User: What surface does this 85-residue minibinder cover on its target, a phage tail terminator family protein from Eubacteriales?

Target: MTTSAQILEQLNRLLADAHGECFFYIGRCPAQFQRPCFLIEFISEEQQPATRVSVKKTSQFAVTYYGTLDDYAASDTEELLAVQDQMQSLFASGYLRLQDRALPVQLGKGERGEDWVKLDLTFDYFDDRPLPKDGGGPAEKMQEIHTNLSY

Starting binder: DKLKKMLKEAKEEIDEAMNFGDESSFKEIADFFMNEFDEAAEKNGGDPEGILNDLIKKIASRPDFDENVKAYFKQMLFEIIVRLQ

Predicted complex (target, then binder):
Amino acid sequence: MTTSAQILEQLNRLLADAHGECFFYIGRCPAQFQRPCFLIEFISEEQQPATRVSVKKTSQFAVTYYGTLDDYAASDTEELLAVQDQMQSLFASGYLRLQDRALPVQLGKGERGEDWVKLDLTFDYFDDRPLPKDGGGPAEKMQEIHTNLSY
Amino acid sequence: DKLKKMLKEAKEEIDEAMNFGDESSFKEIADFFMNEFDEAAEKNGGDPEGILNDLIKKIASRPDFDENVKAYFKQMLFEIIVRLQ
């Protein structure tokens, strides 16, 4: 079972691995935050039944990069565009890996201010129902097949 | 061989466990991707990740397929890719 907190942690890890030189903030920046940085925000989560053994979840996040400031309180355009491209490249496969799961991701329209770029992330994915099953649902059978087969 | 067996078993389990109101859409898409497997395998030289990415693209390119069922198969194929890593 996948939670939005796990997605948030994985997003933080993925961005920090790619941008080890930056500061990271979750939810909000303090009044005197350090630059350059990423702000990772959880926006919303929705779920609905999908099958007898699964639910469909939609989780929305926003990632904002705040660049280094120049004398006019703006960031270099090249810096902002490079980070925007790098953020988009992190999801070029079309999914976010979370352990042995793959969460399909849709990238929103990029937004830009004078010192920031922002990317909206939407995860639409299927997950197991909250309670374990006695027998085998499709997900349990697929996990069993995976562990019993060699690649 | 092993990938094709995995896909066949996944297809059969999905067919049996699904209670979507559109069972025929599941069968249609599952049959489509199994029929396309041999061509994808030949094109990609048997590379499992390449085959799976091709199948994802082929399914996504069909506007006549049910969108919810396509989304389910897309995630299933992505998760097989993850397990191969």
């Amino acid at each position: 079972m996948t939670t939005s907190a796990q997605i948030l942690e994985q997003l933080n890890r993925l961005l920090a691995d790619a941008h080890g030189e930056c500061f990271f903030y979750i939810g909000r920046c303090p009044a005197q935050f350090q630059r350059p940085c990423f702000l990772i925000e959880f926006i919303s989560e929705e779920q609905q039944p999908a099958t007898r053994v699964s639910v469909k979840k939609t989780s929305q996040f926003a990632v904002t990069y705040y660049g280094t400031l120049d004398d006019y309180a703006a960031s270099d355009t090249e810096e902002l565009l490079a980070v925007q491209d790098q953020m988009q490249s992190l999801f070029a496969s079309g999914y976010l890996r979370l352990q042995d799961r793959a969460l399909p991701v849709q990238l929103g329209k990029g937004e830009r201010g004078e010192d920031w770029v922002k990317l909206d992330l939407t995860f639409d994915y299927f997950d197991d129902r909250p309670l374990p099953k006695d027998g085998g649902g499709p997900a349990e059978k697929m996990q069993e097949i995976h562990t019993n087969l060699s690649y | 061989d092993k990938l094709k067996k995995m896909l066949k078993e996944a297809k059969e389990e999905i067919d049996e466990a699904m209670n979507f109101g559109d069972e025929s859409s599941f069968k249609e898409i599952a049959d489509f991707f199994m029929n396309e497997f041999d061509e994808a395998a030949e094109k990609n030289g048997g590379d499992p990740e390449g085959i799976l990415n091709d199948l994802i693209k082929k399914i996504a390119s069909r506007p006549d397929f049910d969108e919810n069922v396509k989304a389910y198969f897309k995630q299933m194929l992505f998760e097989i890719i993850v397990r191969l890593q």

Expert: It covers a patch of strands and adjoining loops, mainly through its fourth helix, which lies across target Phe126, Pro104 and Tyr95. Every structure here is modelled, and each effect on binding is a computed judgment of the interface, not a measurement.

User: The first trial combines Ala17Val, Asn19Asp, Ala71Leu and Gln75Tyr. Binder Ala17 and Asn19 graze target Arg52, while Ala71 and Gln75 rest on target Phe126, with Gln75 also hydrogen-bonding to its backbone. What happens?

Expert: Predicted binding is greatly reduced, with no reliable placement for the binder. Losing the glutamine's hydrogen bond may matter, but no substitution is isolated. The starting design remains the parent sequence, the best so far, on which the next trial builds.

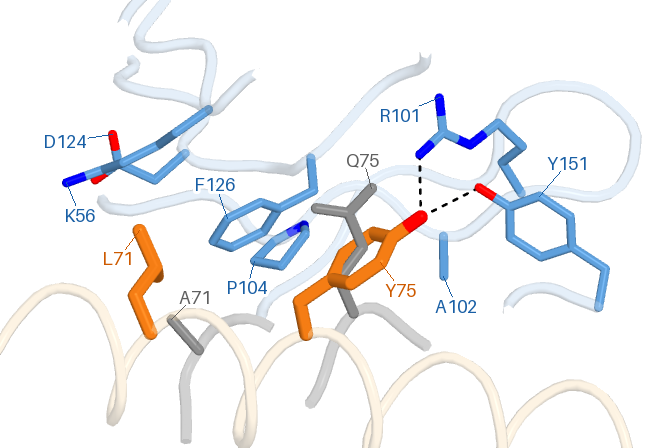
Gln75Tyr and Ala71Leu near target Pro104 and Phe126, with old side chains gray, new ones orange and target residues blue. Throughout, dashed lines are the polar contacts of just the one model drawn; some don't hold up in repeat predictions, and the text doesn't count them.

User: Binder Ile81 brushes target Tyr95. What does Ile81Val do?

Expert: It leaves predicted binding essentially unchanged and is not kept. Valine makes the same glancing contact, so the missing carbon probably contributes little.

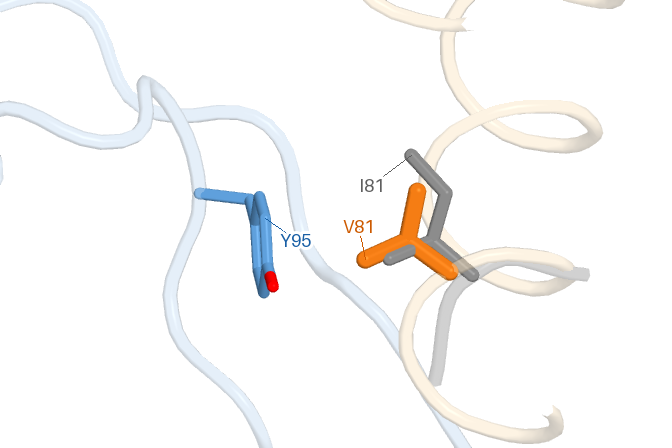
Ile81Val beside target Tyr95.

User: What about Met6Val, Ala17Leu, Gln75Leu and Met76Ser? Binder Met6 has no steady partner, Ala17 grazes target Arg52, Gln75 bonds to target Phe126, and Met76 touches target Met142.

Expert: Predicted binding is sharply reduced, and no dependable complex emerges. Leucine cannot make the glutamine's hydrogen bond, though the other substitutions could share the blame.

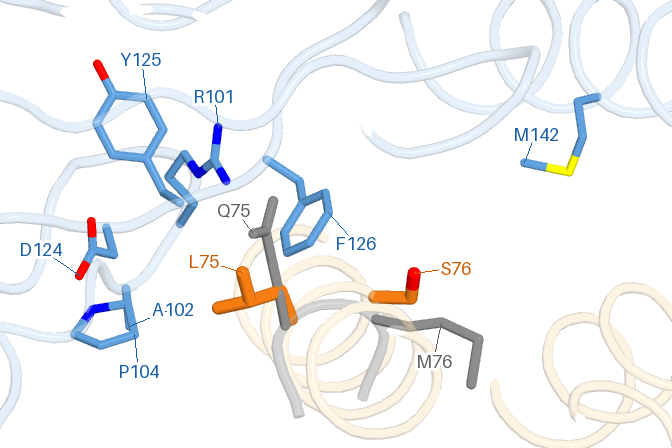
Gln75Leu and Met76Ser near target Phe126 and Met142.

User: Binder Asn68, on helix 4, hydrogen-bonds to target Lys56. How does Asn68Met fare?

Expert: Predicted binding is improved, and this becomes the parent sequence. The binder shifts, and methionine lies against target Ala50, Lys56 and Phe126. Covering that largely nonpolar surface, including the lysine's carbon chain, plausibly outweighs the lost hydrogen bond.

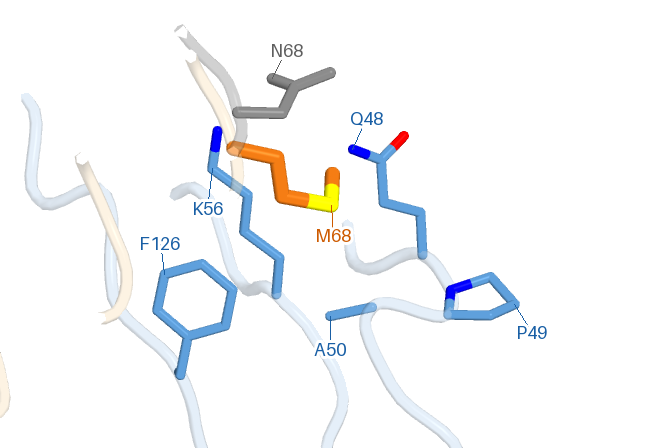
Asn68Met among target Ala50, Lys56 and Phe126.

User: Binder Ala17, on helix 1, now has no lasting target contact. What comes of Ala17Arg?

Expert: Predicted binding is about the same, so the parent sequence stands. Arginine finds no steady partner either, which probably explains it.

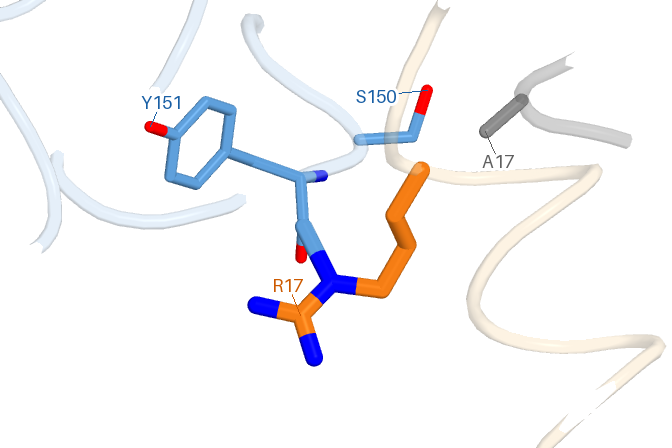
Ala17Arg near target Ser150 and Tyr151, with the old binder superimposed on the new pose.

User: Next come Asn19Asp, Ala71Leu and Tyr72Met. Binder Asn19, in a loop, skims target Arg52, while Ala71 and Tyr72 lean on target Phe126. What is the result?

Expert: Together they improve predicted binding, and all three are carried forward. The binder resettles, with Asp19 against target Arg52. Leu71 spans target Lys56, Pro104, Asp124 and Phe126, while Met72 reaches target Ala50, Thr51 and Phe126. Fuller packing is a likely reason, though the credit cannot be divided. Asn19Asp and Ala71Leu also appear in the first trial, so a losing combination need not condemn its members.

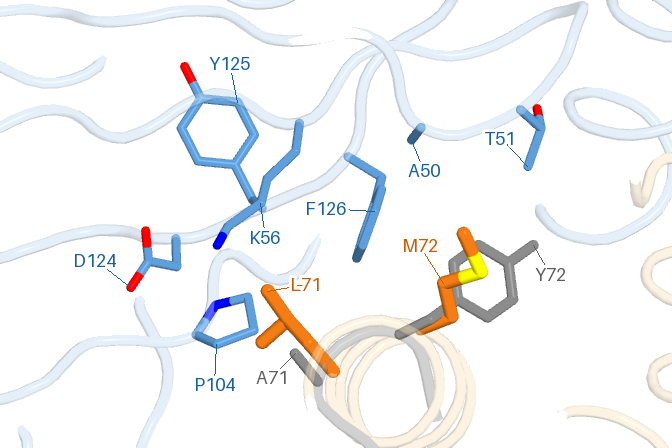
Ala71Leu and Tyr72Met near target Ala50, Lys56, Pro104 and Phe126.

User: In this parent sequence, binder Ala17 lightly touches target Thr51, Arg52 and Val53. What does Ala17Arg do here?

Expert: Predicted binding is effectively unchanged, and alanine stays. In a shifted pose, the arginine forms a salt bridge with target Asp128, touches Val53 and bonds through its own backbone to Thr51. Binder Met72 loses target Thr51, which may offset those gains.

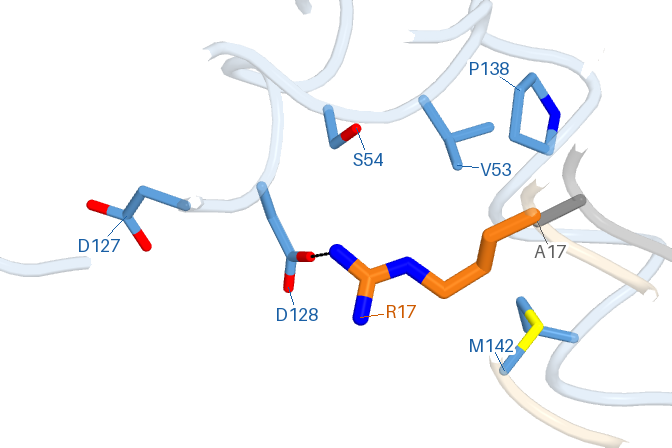
Ala17Arg near target Val53 and Asp128.

User: And Ala10Ser, Phe78Met and Glu79Gln? Binder Ala10 has no steady contact, and Phe78 covers target Gly94, Tyr95 and Pro104. Glu79 forms a salt bridge with target Arg101 and bonds to the backbone of target Ala102.

Expert: This trial reduces predicted binding. Met78 and Gln79 keep the same neighbours, but the salt bridge disappears, as does binder Met72's contact with target Thr51. The missing charge or aromatic ring could be responsible.

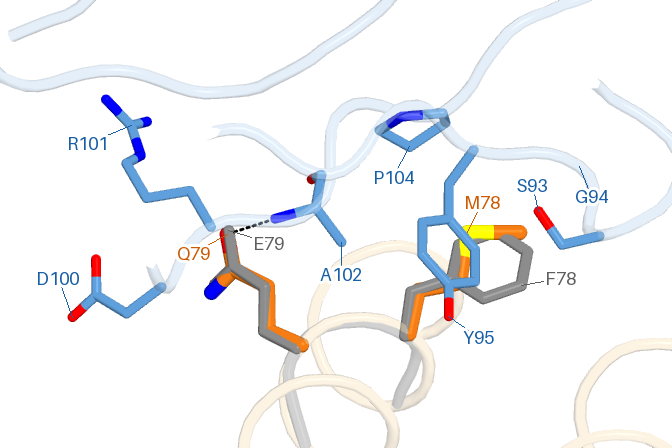
Phe78Met and Glu79Gln near target Tyr95, Arg101 and Pro104.

User: What of Met6His, Met68Gln, Leu71Glu and Val82Ala? Binder Met6 touches target Tyr151, Met68 and Leu71 share target Phe126, and Val82 meets target Tyr95, Arg97 and Asp100.

Expert: Predicted binding is greatly reduced, leaving no trustworthy pose. The combination probably strips away too much nonpolar packing, and Glu71 may also be repelled by target Asp124.

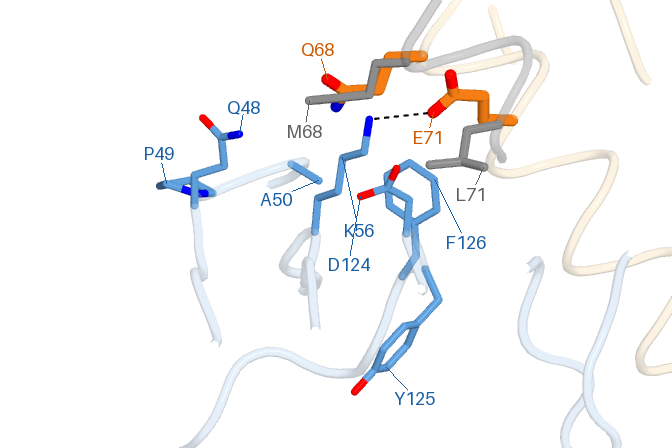
Leu71Glu and Met68Gln near target Lys56, Asp124 and Phe126.

User: Now take Ala17Arg, Asp22Met, Ala30Ser and Asn53His. Binder Ala17 skims target Thr51 through Val53, Asp22 grazes target Ala50, and the other two lack steady contacts. What follows?

Expert: Predicted binding is improved, and all four enter the parent sequence. Arg17 again engages target Thr51, Val53 and Asp128. Met22 meets target Thr51, His53 meets target Ser93, and Ser30 has no partner. Binder Asp19 gains a hydrogen bond to the backbone of target Arg52, while Met72 loses target Thr51. Since Ala17Arg alone is neutral, the gain presumably needs at least one of its companions.

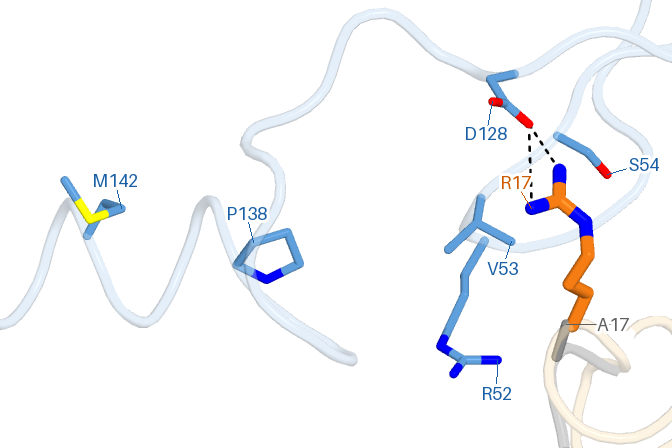
Ala17Arg near target Arg52, Val53 and Asp128.

User: Binder Met72 still rests on target Phe126. What does Met72Asp do?

Expert: It reduces predicted binding severely, and the binder cannot be placed with confidence. A short, charged side chain is probably costly to bury against an aromatic ring.

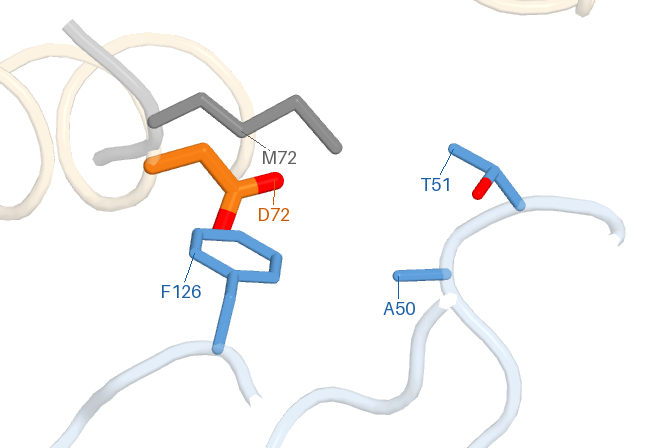
Met72Asp near target Ala50, Thr51 and Phe126, with the variant superimposed on the earlier pose.

User: Binder Ile14, on helix 1, makes no regular target contact. How about Ile14Leu?

Expert: Predicted binding is improved, and leucine is kept. It has no steady contact either, but binder Arg17 gains a hydrogen bond to the backbone of target Val53. The effect may be indirect, through packing within the binder.

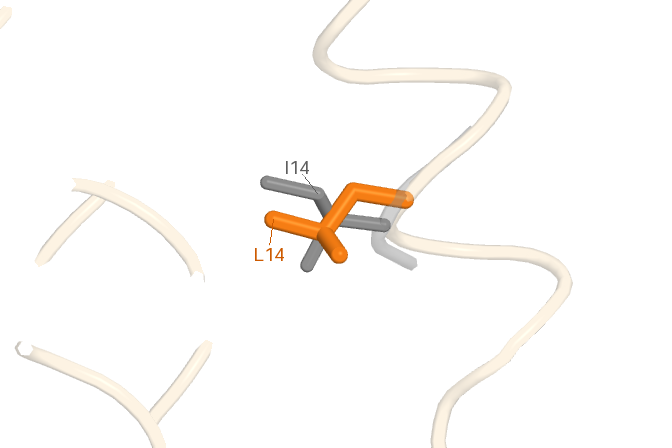
Ile14Leu, with no target residue close enough to draw.

User: Binder Phe20, in a loop, currently has no steady target partner. What about Phe20Tyr?

Expert: Predicted binding is about the same, so phenylalanine stays. The added hydroxyl apparently finds nothing on the target to hold.

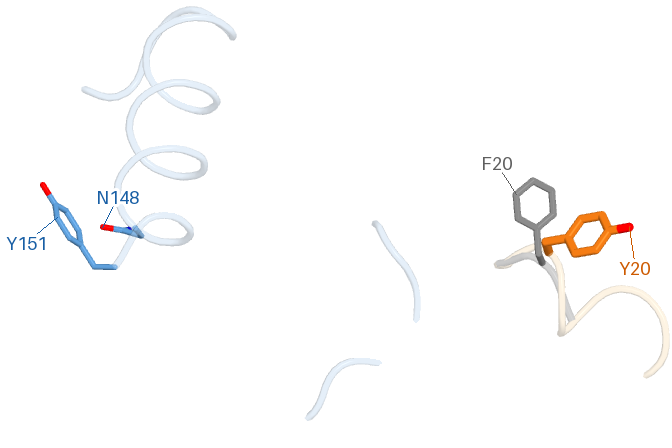
Phe20Tyr near target Asn148 and Tyr151.

User: Binder Arg17 bonds to target Thr51 and Val53 and pairs with Asp128. What happens with Arg17Tyr?

Expert: Predicted binding is reduced. The pose moves, and tyrosine adds contacts with target Ser54 and Ile145 but loses the hydrogen bond to Val53. A neutral hydrogen bond replaces the salt bridge to target Asp128, suggesting that charge matters more here than extra packing.

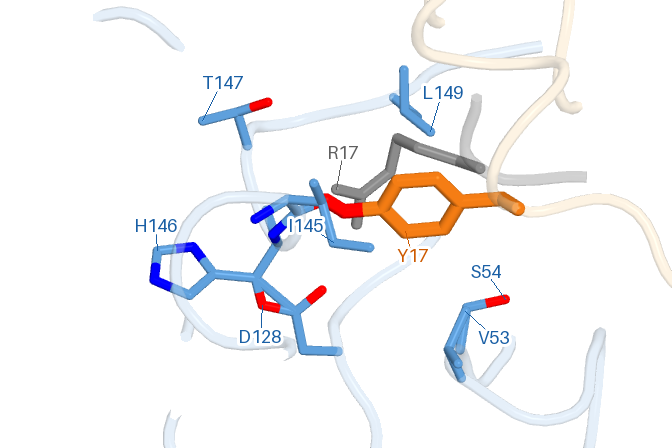
Arg17Tyr near target Val53, Ser54, Asp128 and Ile145.

User: Binder Gln75 lies against target Pro104 and Tyr125 and bonds to the Phe126 backbone. How does Gln75Trp fare?

Expert: The reduction in predicted binding is large. Tryptophan touches target Pro104 and Phe126 without the hydrogen bond, and binder Leu71 loses target Pro104 and Asp124. Despite some gains elsewhere, the bulky ring seems to remove a polar anchor and disturb its neighbour.

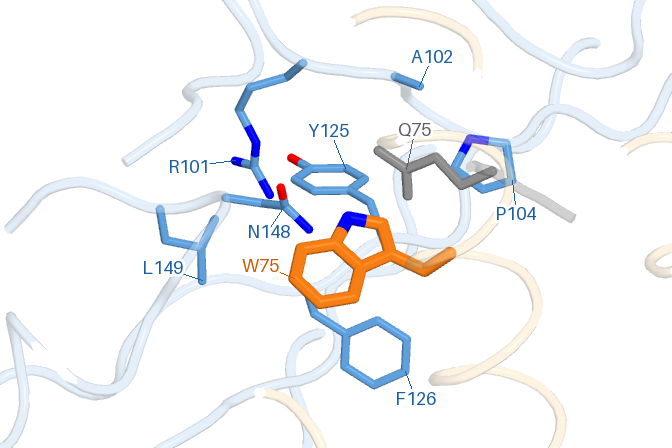
Gln75Trp near target Pro104, Tyr125 and Phe126.

User: And Met18Phe, Asp19Ala and Phe78Leu? Binder Met18 grazes target Thr51, Asp19 holds target Thr51 and Arg52, and Phe78 covers target Gly94, Tyr95 and Pro104.

Expert: They greatly reduce predicted binding. Phe18 settles on target Thr51, but Ala19 loses the bond to target Arg52, and Leu78 no longer reaches target Gly94. Binder Arg17, Met22 and His53 also lose contacts, so the damage may be cumulative.

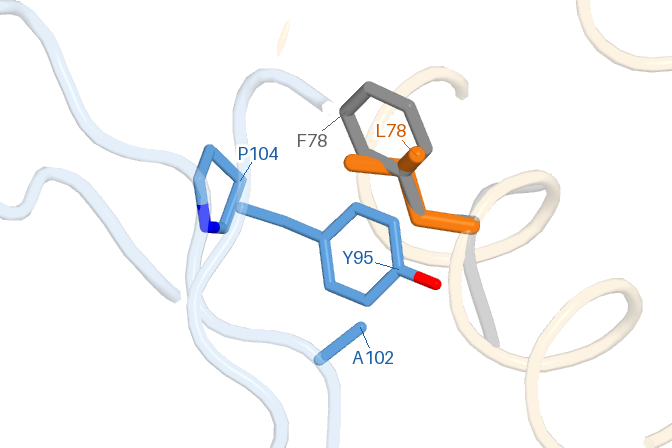
Phe78Leu near target Tyr95 and Pro104, with the old binder superimposed on the new pose.

User: What about Asp19Asn, Leu71Glu, Phe78Trp and Glu79Ala? The old residues' partners include target Arg52, Phe126, Tyr95 and Arg101, respectively.

Expert: Predicted binding is sharply reduced, with no credible arrangement of the complex. A buried charge at binder position 71 and the lost salt bridge at 79 are plausible causes, but neither is tested alone.

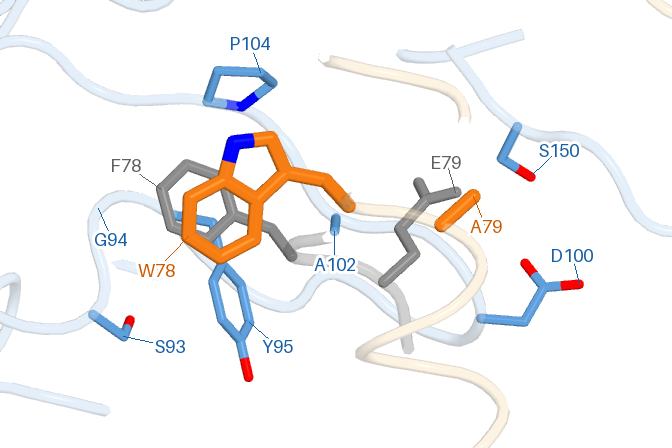
Phe78Trp and Glu79Ala near target Gly94, Tyr95, Ala102 and Pro104.

User: Which design is best overall?

Expert: It is the parent sequence carrying Ile14Leu, Ala17Arg, Asn19Asp, Asp22Met, Ala30Ser, Asn53His, Asn68Met, Ala71Leu and Tyr72Met. Its predicted binding is greatly improved over the start, and its interface is modelled with confidence.

Final binder: DKLKKMLKEAKEELDERMDFGMESSFKEISDFFMNEFDEAAEKNGGDPEGILHDLIKKIASRPDFDEMVKLMFKQMLFEIIVRLQ

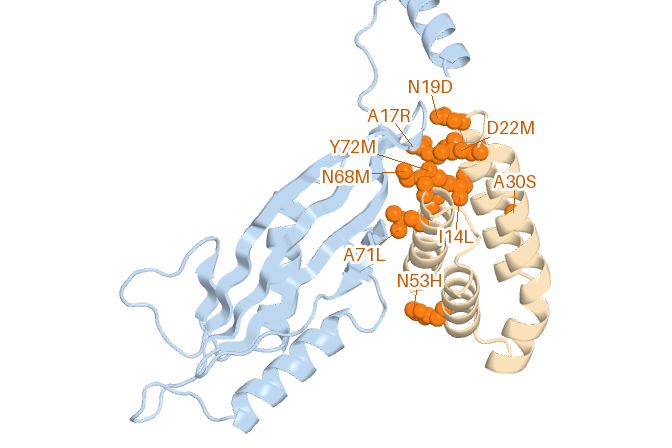
The whole final complex, with the target pale blue, the binder pale orange and side chains that differ from the start as orange spheres.

User: What does this target want from a binder?

Expert: The predictions favor nonpolar side chains on helix 4, with Met68, Leu71 and Met72 around target Phe126, and Phe78 and Val82 against target Tyr95. Among them they favor polar anchors: glutamine at 75 for the backbone of target Phe126, and glutamate at 79 for target Arg101 and Ala102. Outside that helix, they favor arginine at 17 facing target Asp128, aspartate at 19 for the backbone of target Arg52, and leucine at 14 as likely indirect support.

They disfavor aspartate at binder position 72, tryptophan at 75 and tyrosine at 17. Less certainly, because the evidence comes from combined substitutions, they argue against glutamate at 71, replacing Phe78, or removing the charge at 19 or 79.